# Antibody Fv variants against a bacterial parvulin-like PPIase

The target is a parvulin-like PPIase from bacteria.

Target sequence: MPQAEARHILVEDETLCAELKSKIQNGEDFSEVAKTHSICPSSQQGGDLGKFGPGQMVQEFDSVVFSTDLNEVQGPIKTQFGYHLIEVTSRTD

Starting Fv, with heavy and light chains each numbered sequentially: VH: QVQLVQSGAEVKKPGASVKVSCKASGYNLLDYLYHWVRQAPGQGLEWMGRIFAYKGVTKYAPRLQDRVTMTRDTSTSTVYMELSSLRSEDTAVYYCARDPILYLPSEFYWGQGTTVTVSS VL: DVVMTQSPLSLPVTLGQPASISCKSSQSLDDEDLLATLNWFQQRPGQSPRRLIYEYSKRESGVPDRFSGSGSGTDFTLKISRVEAEDVGVYYCMQDSPNSATFGQGTRLEIK

Folding the sequences together gives this model.
Amino acid sequence: MPQAEARHILVEDETLCAELKSKIQNGEDFSEVAKTHSICPSSQQGGDLGKFGPGQMVQEFDSVVFSTDLNEVQGPIKTQFGYHLIEVTSRTD
Amino acid sequence: QVQLVQSGAEVKKPGASVKVSCKASGYNLLDYLYHWVRQAPGQGLEWMGRIFAYKGVTKYAPRLQDRVTMTRDTSTSTVYMELSSLRSEDTAVYYCARDPILYLPSEFYWGQGTTVTVSS
Amino acid sequence: DVVMTQSPLSLPVTLGQPASISCKSSQSLDDEDLLATLNWFQQRPGQSPRRLIYEYSKRESGVPDRFSGSGSGTDFTLKISRVEAEDVGVYYCMQDSPNSATFGQGTRLEIK
């Protein structure tokens, strides 16, 4: 069964989400940005979601995690919870 | 034993406020988002708002935003909904529902409901 | 504001026969400025609601496979392939987005 590890940042505002992506692309640490800005409880662990398989997350999140390149920040990705930045840190087949 | 237990029935006069509680047990309150939904007698469900318990971030239905406040108390594992300036139209059963953020299957786990009656 | 409109509002059904409930949104749930998801809830008489369907067509754990959801854009359908006595209740669709959630008016399913 394929598995992935990912981290994410969840915010309510799309403009803020895009600004945070730019900050990370310009060298700010993803984990520290998550601790500061994310409204998800994973914020306490730098946005780390641990290991999970296909279909264990909401559809738009799942699609990104199992289709994008590793170690590349994706987003803003919209779910019913708000706007996400997502980075897949590992994936197996 | 996952539980979400609401406070008891309330009778209020117009102009008063009501604060309904929703106590989580068997899990960490802070790991979830909580919706509040009400149902007037013989009517359908109306979404009132939600709270992300971790940082207390809220979003309210536009029709209610001037009168509703949602909070949480981490020390008692409880979320609250307060509705002010009550009118007879606010007579309803008030539900809270727990929503696991991101994870599936997403169980909307519902409290038992709290009846609020507004009468003169 | 996204308005969810259900039809019919009342649905008498003979035991063992199929039932179909329509839900229409005032705005496409796929629009890039909304990007909502659709849920279906059941409320049996005297009980709290429970979710049957999430993400348009996915069944919640413990929901019988006679329930199915379908649709996209603005048009959504909940189907029950063979109605049973325990299916009596009110059914609601709900859109859920980052900024709001909205229920339909409900469809009352009764055994005739």
């Amino acid at each position: 069964m394929p598995q992935a590890e990912a981290r994410h940042i969840l915010v309510e505002d799309e403009t803020l989400c895009a600004e945070l992506k730019s900050k990370i692309q310009n060298g700010e640490d993803f984990s520290e940005v998550a601790k500061t800005h994310s409204i998800c409880p994973s914020s306490q662990q730098g946005g780390d979601l641990g290991k999970f398989g296909p279909g264990q997350m909401v559809q738009e999140f799942d699609s990104v995690v199992f289709s994008t390149d590793l170690n590349e920040v994706q987003g803003p990705i919209k779910t019913q919870f708000g706007y996400h930045l997502i980075e897949v840190t590992s994936r197996t087949d | 034993q996952v539980q979400l237990v609401q406070s008891g029935a309330e009778v209020k006069k117009p102009g008063a406020s009501v604060k309904v509680s929703c106590k989580a047990s068997g899990y960490n309150l802070l790991d979830y988002l909580y919706h509040w939904v009400r149902q007037a007698p013989g009517q359908g469900l109306e979404w009132m708002g939600r709270i992300f318990a971790y940082k207390g971030v809220t979003k309210y239905a536009p029709r209610l935003q001037d009168r509703v406040t949602m909070t949480r108390d981490t020390s008692t594992s409880t979320v609250y909904m307060e509705l002010s300036s009550l009118r007879s139209e606010d007579t309803a059963v008030y539900y809270c529902a727990r929503d696991p953020i991101l994870y599936l299957p997403s169980e909307f786990y519902w409290g038992q409901g709290t009846t609020v009656t507004v009468s003169s | 504001d996204v308005v969810m409109t259900q039809s019919p509002l009342s649905l008498p059904v003979t035991l063992g026969q199929p039932a179909s409930i329509s839900c229409k949104s005032s705005q496409s749930l796929d629009d890039e400025d909304l990007l909502a998801t659709l849920n279906w809830f059941q409320q049996r008489p005297g009980q709290s609601p429970r979710r049957l369907i999430y993400e348009y067509s996915k069944r919640e754990s413990g929901v019988p496979d006679r329930f199915s959801g379908s649709g996209s854009g603005t048009d959504f359908t909940l189907k029950i392939s063979r109605v049973e006595a325990e299916d009596v209740g009110v059914y609601y669709c709900m859109q859920d987005s980052p900024n709001s959630a909205t229920f339909g008016q409900g469809t009352r399913l009764e055994i005739k």

All structures and outcomes described here are computational predictions, and none has been measured experimentally.

## 1. Heavy R to W at position 50

Mutating R to W at heavy position 50, in CDR-H2, is predicted to weaken binding. The arginine hydrogen-bonds to the backbone of target Q80, whereas the tryptophan only grazes target Q80 and F81. Nearby, heavy Y54 loses its packing against target C40 and S43, which suggests that the bulky indole disturbs the surrounding loop. The starting design remains the current lead.

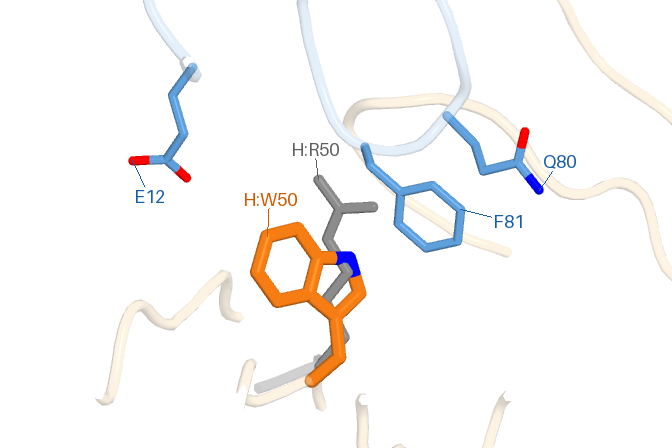
Heavy R to W at position 50, with the old side chain in gray, the new one in orange, and target E12, Q80 and F81 in blue. The close-ups each come from a single predicted structure, whose polar contacts are dashed; some don't hold up in repeat predictions, and the text doesn't count them.

## 2. Heavy P to E at position 100

Predicted binding is improved by P to E at heavy position 100, and this variant becomes the current lead. Both residues make only marginal contact with target F81. Elsewhere, heavy K55 gains a hydrogen bond to the backbone of target K35, while heavy K59 loses its salt bridge to target E12. These contacts do not clearly explain the gain, although removing proline may relax the CDR-H3 backbone.

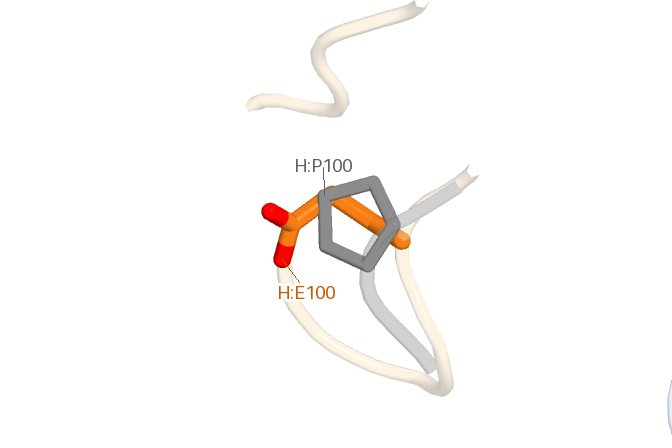
Close-up of heavy P to E at position 100.

## 3. Heavy L to K at position 104 and light E to W at position 55

Together, L to K at heavy position 104 and E to W at light position 55 are predicted to destabilize the complex. Heavy K104 keeps the main-chain hydrogen bond with target Q56 but loses the leucine's packing against target M57 and V58. Light W55 contacts that hydrophobic pair but gives up the glutamate's hydrogen bond to the backbone of target Q59. Either loss could be responsible, and neither mutation is kept.

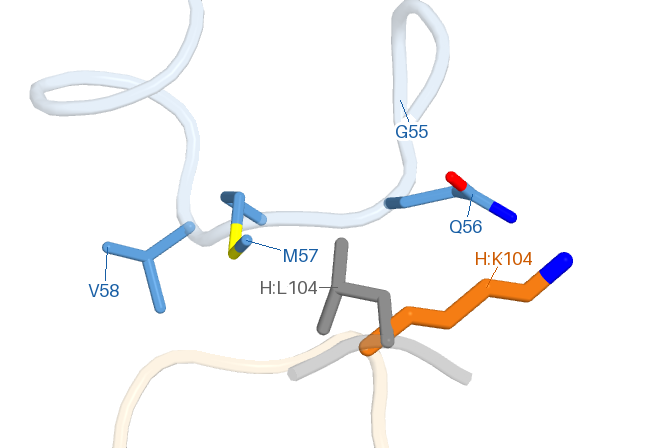
Heavy L to K at position 104, with target G55, Q56, M57 and V58.

## 4. Heavy R to A at position 50

The mutation R to A at heavy position 50 is predicted to be neutral. In the current lead, the arginine only brushes target E12 and F81, and the alanine makes no persistent contact. Shortening the side chain therefore appears to remove little of value. The current lead stands.

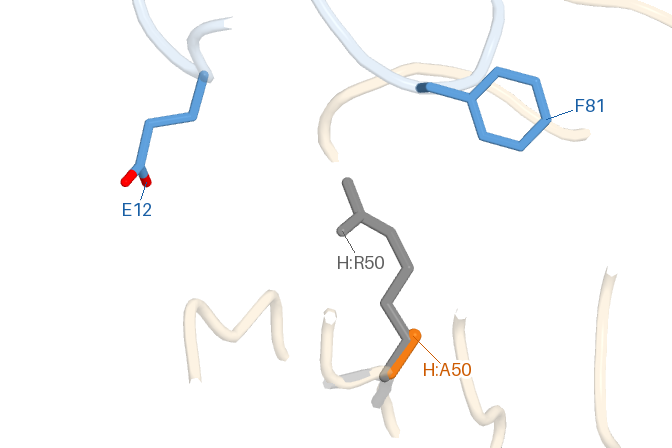
Heavy R to A at position 50, with target E12 and F81.

## 5. Heavy K to T at position 55

With K to T at heavy position 55, in CDR-H2, the design ranks lower and is set aside. The lysine hydrogen-bonds to the backbone of target K35, T36 and S38, at the end of a helix, while the threonine merely rests against target I39. Exposed carbonyls at a helix end suit a long, positively charged donor, and threonine is probably too short to reach them.

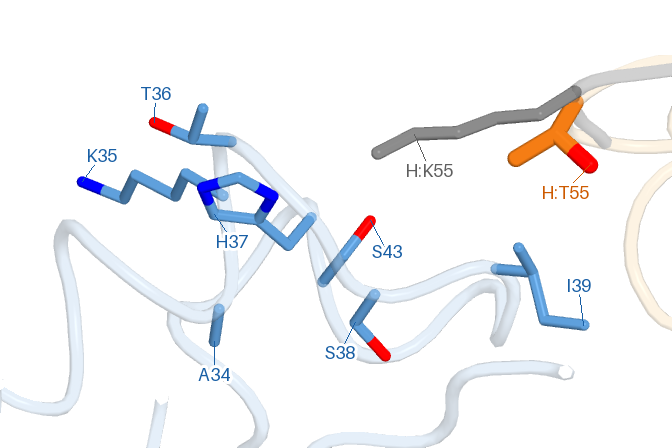
Heavy K to T at position 55, with target residues including K35, T36, S38 and I39.

## 6. Heavy I to Y at position 101

Changing I to Y at heavy position 101, in CDR-H3, is predicted to be strongly deleterious. The isoleucine lies against target F81. The tyrosine keeps that contact and also reaches target C40 and P41, while heavy K55 loses its bond to the target K35 backbone. The contacts alone do not account for so large a drop; the site may be too tight for a phenol ring. The isoleucine stays.

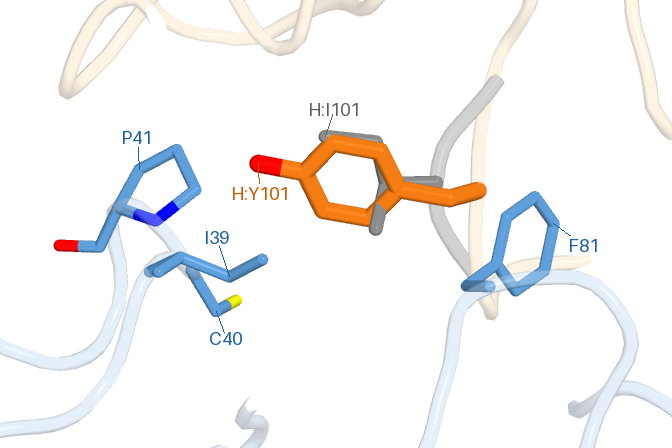
Heavy I to Y at position 101, with target I39, C40, P41 and F81.

## 7. Heavy E to V at position 100 and light D to S at position 96

Predicted binding is unchanged when E to V at heavy position 100 is paired with D to S at light position 96. Before and after, the heavy residue sits at the fringe of target F81 and the light residue at the fringe of target Q80. Unless the two effects cancel, this suggests that step 2 owes more to losing proline than to gaining a charge. Neither mutation is carried forward.

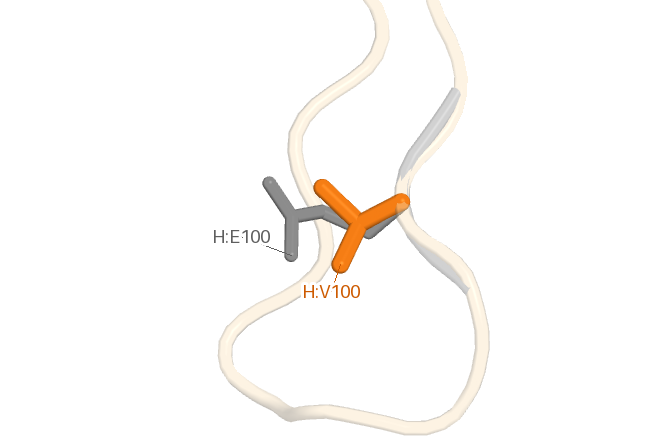
Close-up of heavy E to V at position 100.

## 8. Heavy K to Q at position 55 and Y to I at position 103

This step combines K to Q at heavy position 55 with Y to I at heavy position 103, and predicted binding is reduced. Heavy Q55 still bonds to the backbone of target S38 and touches target I39, but the bonds to target K35 and T36 disappear. Heavy I103 only skims target M57, which the tyrosine contacts closely. The result agrees with step 5 in favoring lysine, though either mutation may contribute, and both are dropped.

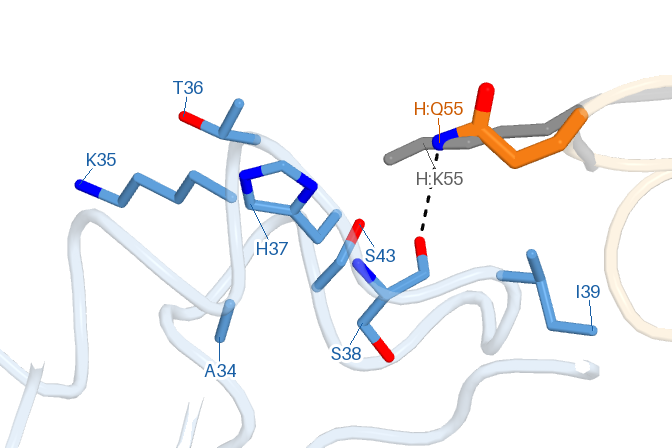
Heavy K to Q at position 55, with target residues including K35, T36, S38 and I39.

## 9. Heavy Y to R at position 54

A variant carrying Y to R at heavy position 54 ranks about level with the current lead and does not replace it. The tyrosine covers target C40, P41, S43 and Q44. The arginine retains contact with target P41 and Q44 and adds a hydrogen bond to the latter. On this partly polar surface, the new bond and a restored salt bridge between heavy K59 and target E12 may offset the lost contacts.

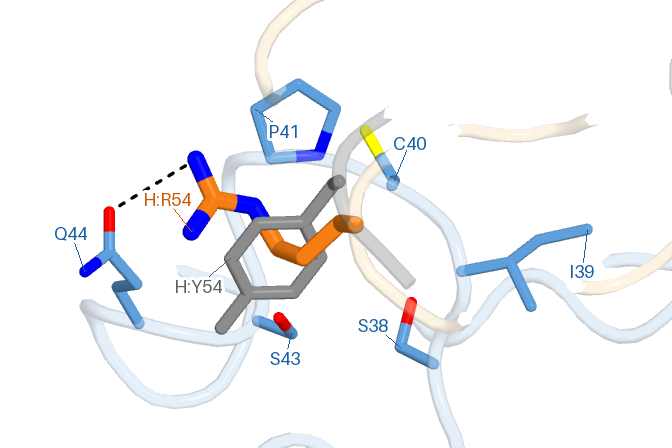
Heavy Y to R at position 54, with target residues including C40, P41, S43 and Q44.

## 10. Heavy L to V at position 104

Mutating L to V at heavy position 104 leaves predicted binding unchanged. Valine preserves the main-chain hydrogen bond with target Q56 and the packing against target Q56, M57 and V58. A smaller aliphatic side chain thus seems sufficient for this patch. The current lead keeps its leucine.

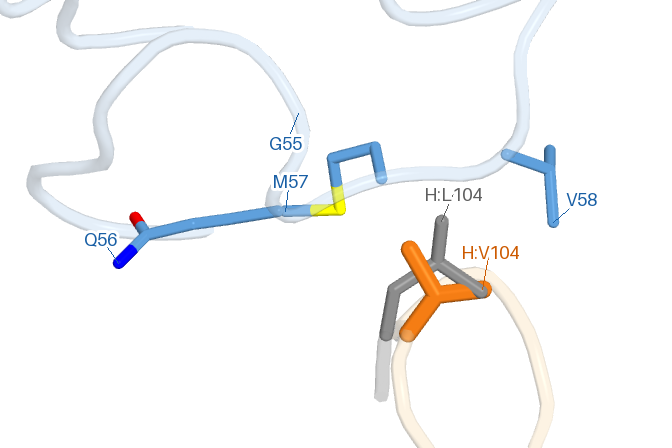
Heavy L to V at position 104, with target G55, Q56, M57 and V58.

## 11. Light D to Q at position 33 and K to L at position 58

The light-chain pair D to Q at position 33 and K to L at position 58 is predicted to be neutral. The backbone of light D33 hydrogen-bonds to target K78, and light K58 has a glancing contact with target Q59. Neither replacement engages the target steadily, so these peripheral contacts appear dispensable. The pair is not adopted.

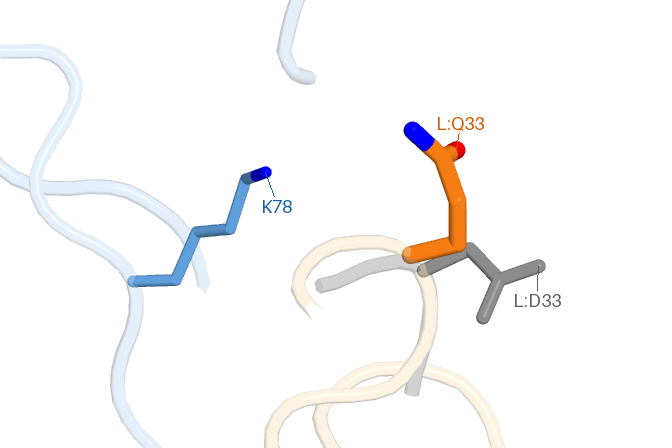
Light D to Q at position 33, with target K78.

## 12. Heavy R to V at position 50

The mutation R to V at heavy position 50 has no clear effect on predicted binding and is not kept. Valine loses the arginine's faint contacts with target E12 and F81, and heavy V57 no longer rests against target E12. Since alanine and valine are both tolerated, the penalty in step 1 more likely reflects tryptophan's bulk than the absence of arginine.

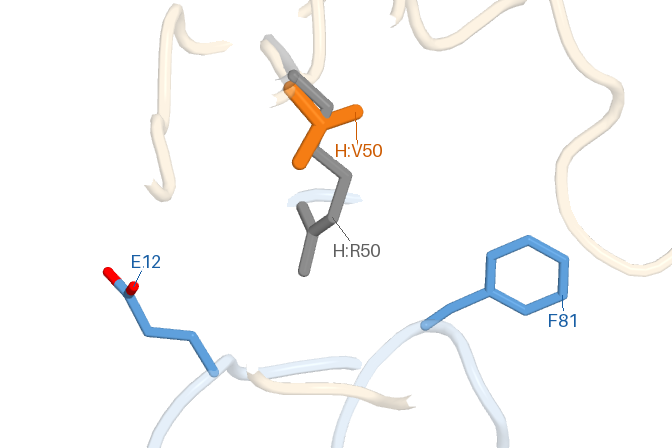
Heavy R to V at position 50, with target E12 and F81.

## 13. Heavy L to A at position 30 and light P to A at position 98

Combining L to A at heavy position 30 with P to A at light position 98 is predicted to strengthen binding, and both enter the current lead. Heavy position 30 stays in marginal contact with target P41. In CDR-L3, the proline's packing against target K78, T79, Q80 and G82 gives way to a main-chain hydrogen bond between light A98 and target Q80.

Unlike proline, alanine has a backbone NH to donate, which makes it a plausible source of the gain, although neither mutation is tested alone. Heavy R50 also regains its bond to the target Q80 backbone, and heavy K59 its salt bridge with target E12.

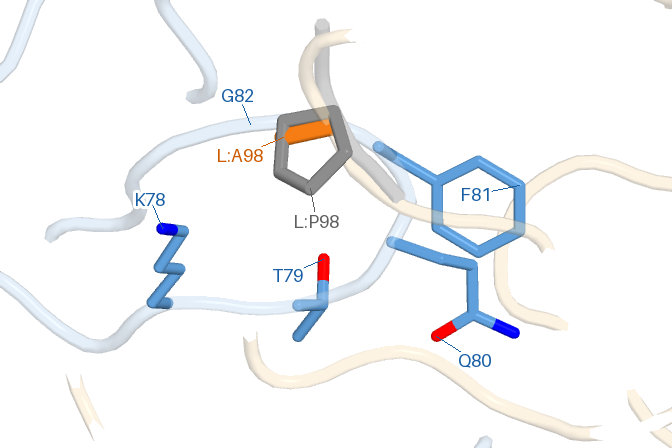
Light P to A at position 98, with target K78, T79, Q80, F81 and G82.

## 14. Light L to Q at position 34 and S to R at position 97

With L to Q at light position 34 and S to R at light position 97, the design ranks about the same. Light Q34 settles against target K78, which the leucine only grazes. Light R97 replaces a serine in faint contact with target Q80 and puts a positive charge near the same target lysine. Better packing and charge repulsion may cancel, and the current lead is retained.

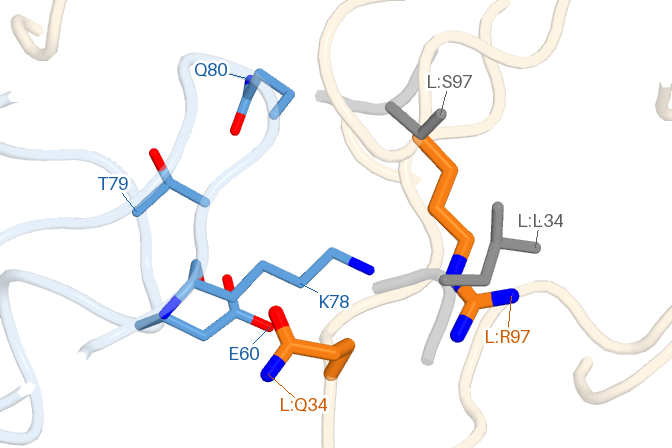
Light S to R at position 97 and L to Q at position 34, with target E60, K78, T79 and Q80.

## 15. Light E to L at position 32

Changing E to L at light position 32, in CDR-L1, is predicted to be neutral. Neither side chain makes more than a passing contact with target K78, so the negative charge here seems to contribute little. The glutamate stays in the current lead.

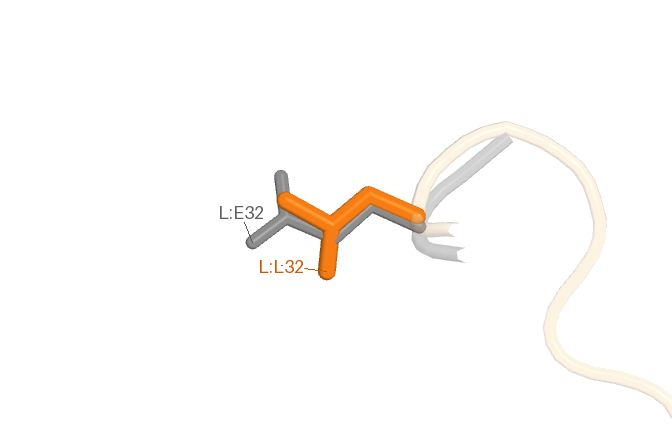
Close-up of light E to L at position 32.

## 16. Heavy L to F at position 104

Predicted binding is reduced by L to F at heavy position 104. Phenylalanine keeps the main-chain bond with target Q56 and the contacts with target M57 and V58, but no longer packs against Q56. The hydrogen bonds from heavy R50 to target Q80 and from heavy K55 to target K35 are also lost. Given that valine is tolerated, the larger ring may shift how the Fv sits. The mutation is discarded.

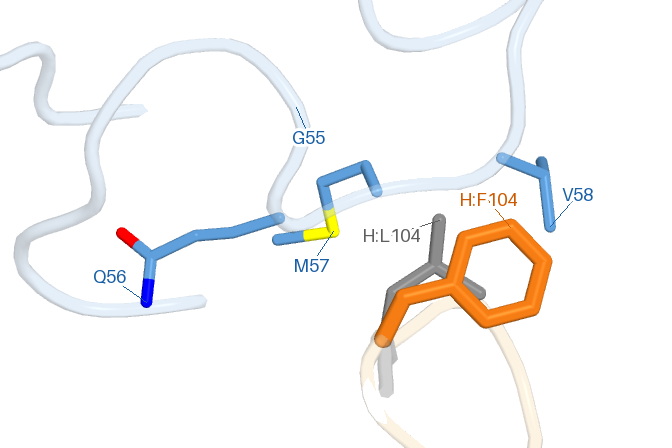
Heavy L to F at position 104, with target G55, Q56, M57 and V58.

## 17. Heavy Y to R at position 103 and light L to E at position 35

The pair Y to R at heavy position 103 and L to E at light position 35 is predicted to stabilize the complex, and both are carried forward. Heavy R103 maintains the tyrosine's contact with target M57 and adds a hydrogen bond to the backbone of target L49. Like the leucine, light E35 lies against target K78, now with a complementary charge, though it is also near the like-charged target E60. Light T37 gains contact with target Q80. The new bond and the charge pairing may both help, but their contributions cannot be separated.

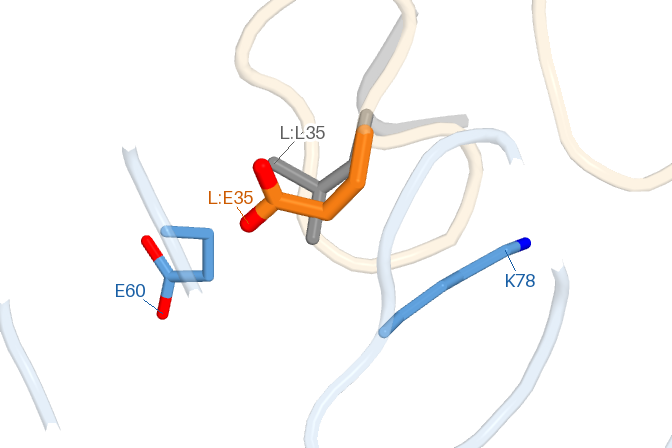
Light L to E at position 35, with target E60 and K78.

## Best design

The lead after step 17 is the best design overall: VH: QVQLVQSGAEVKKPGASVKVSCKASGYNLADYLYHWVRQAPGQGLEWMGRIFAYKGVTKYAPRLQDRVTMTRDTSTSTVYMELSSLRSEDTAVYYCARDEILRLPSEFYWGQGTTVTVSS VL: DVVMTQSPLSLPVTLGQPASISCKSSQSLDDEDLEATLNWFQQRPGQSPRRLIYEYSKRESGVPDRFSGSGSGTDFTLKISRVEAEDVGVYYCMQDSANSATFGQGTRLEIK

Its heavy chain carries L to A at position 30, P to E at position 100 and Y to R at position 103. Its light chain carries L to E at position 35 and P to A at position 98. It ranks far higher than the starting design, and its interface is predicted with confidence.

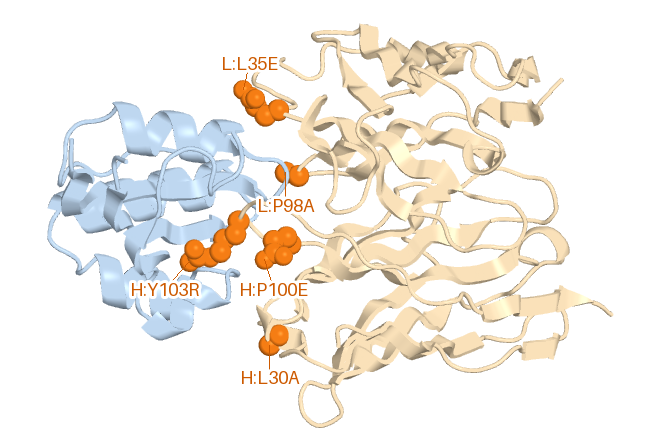
The whole final complex, with the target in pale blue, the binder in pale orange and the side chains that differ from the start as orange spheres.

## What the predictions favor

The modelled interface rests mainly on the heavy chain. Heavy L33, F52 and I101 gather around target F81, while heavy L102 and L104 cover the hydrophobic patch around target M57 and form main-chain bonds with target V58 and Q56. The predictions favor aliphatic side chains of moderate size here: isoleucine at heavy position 101, and leucine or valine at 104.

Around this core, they favor hydrogen bonds to the target backbone, most clearly from lysine at heavy position 55. Heavy R103 and light A98 fit the same pattern, and light E35 offers an acid to target K78, but each of these is supported only as part of a pair. Heavy position 100 fares better without proline, and heavy position 54 accepts tyrosine or arginine.

The predictions disfavor added aromatic bulk in the heavy chain, above all tyrosine at position 101, and also tryptophan at 50 and phenylalanine at 104. They likewise argue against a shorter, uncharged residue at heavy position 55, and against combining lysine at heavy position 104 with tryptophan at light position 55.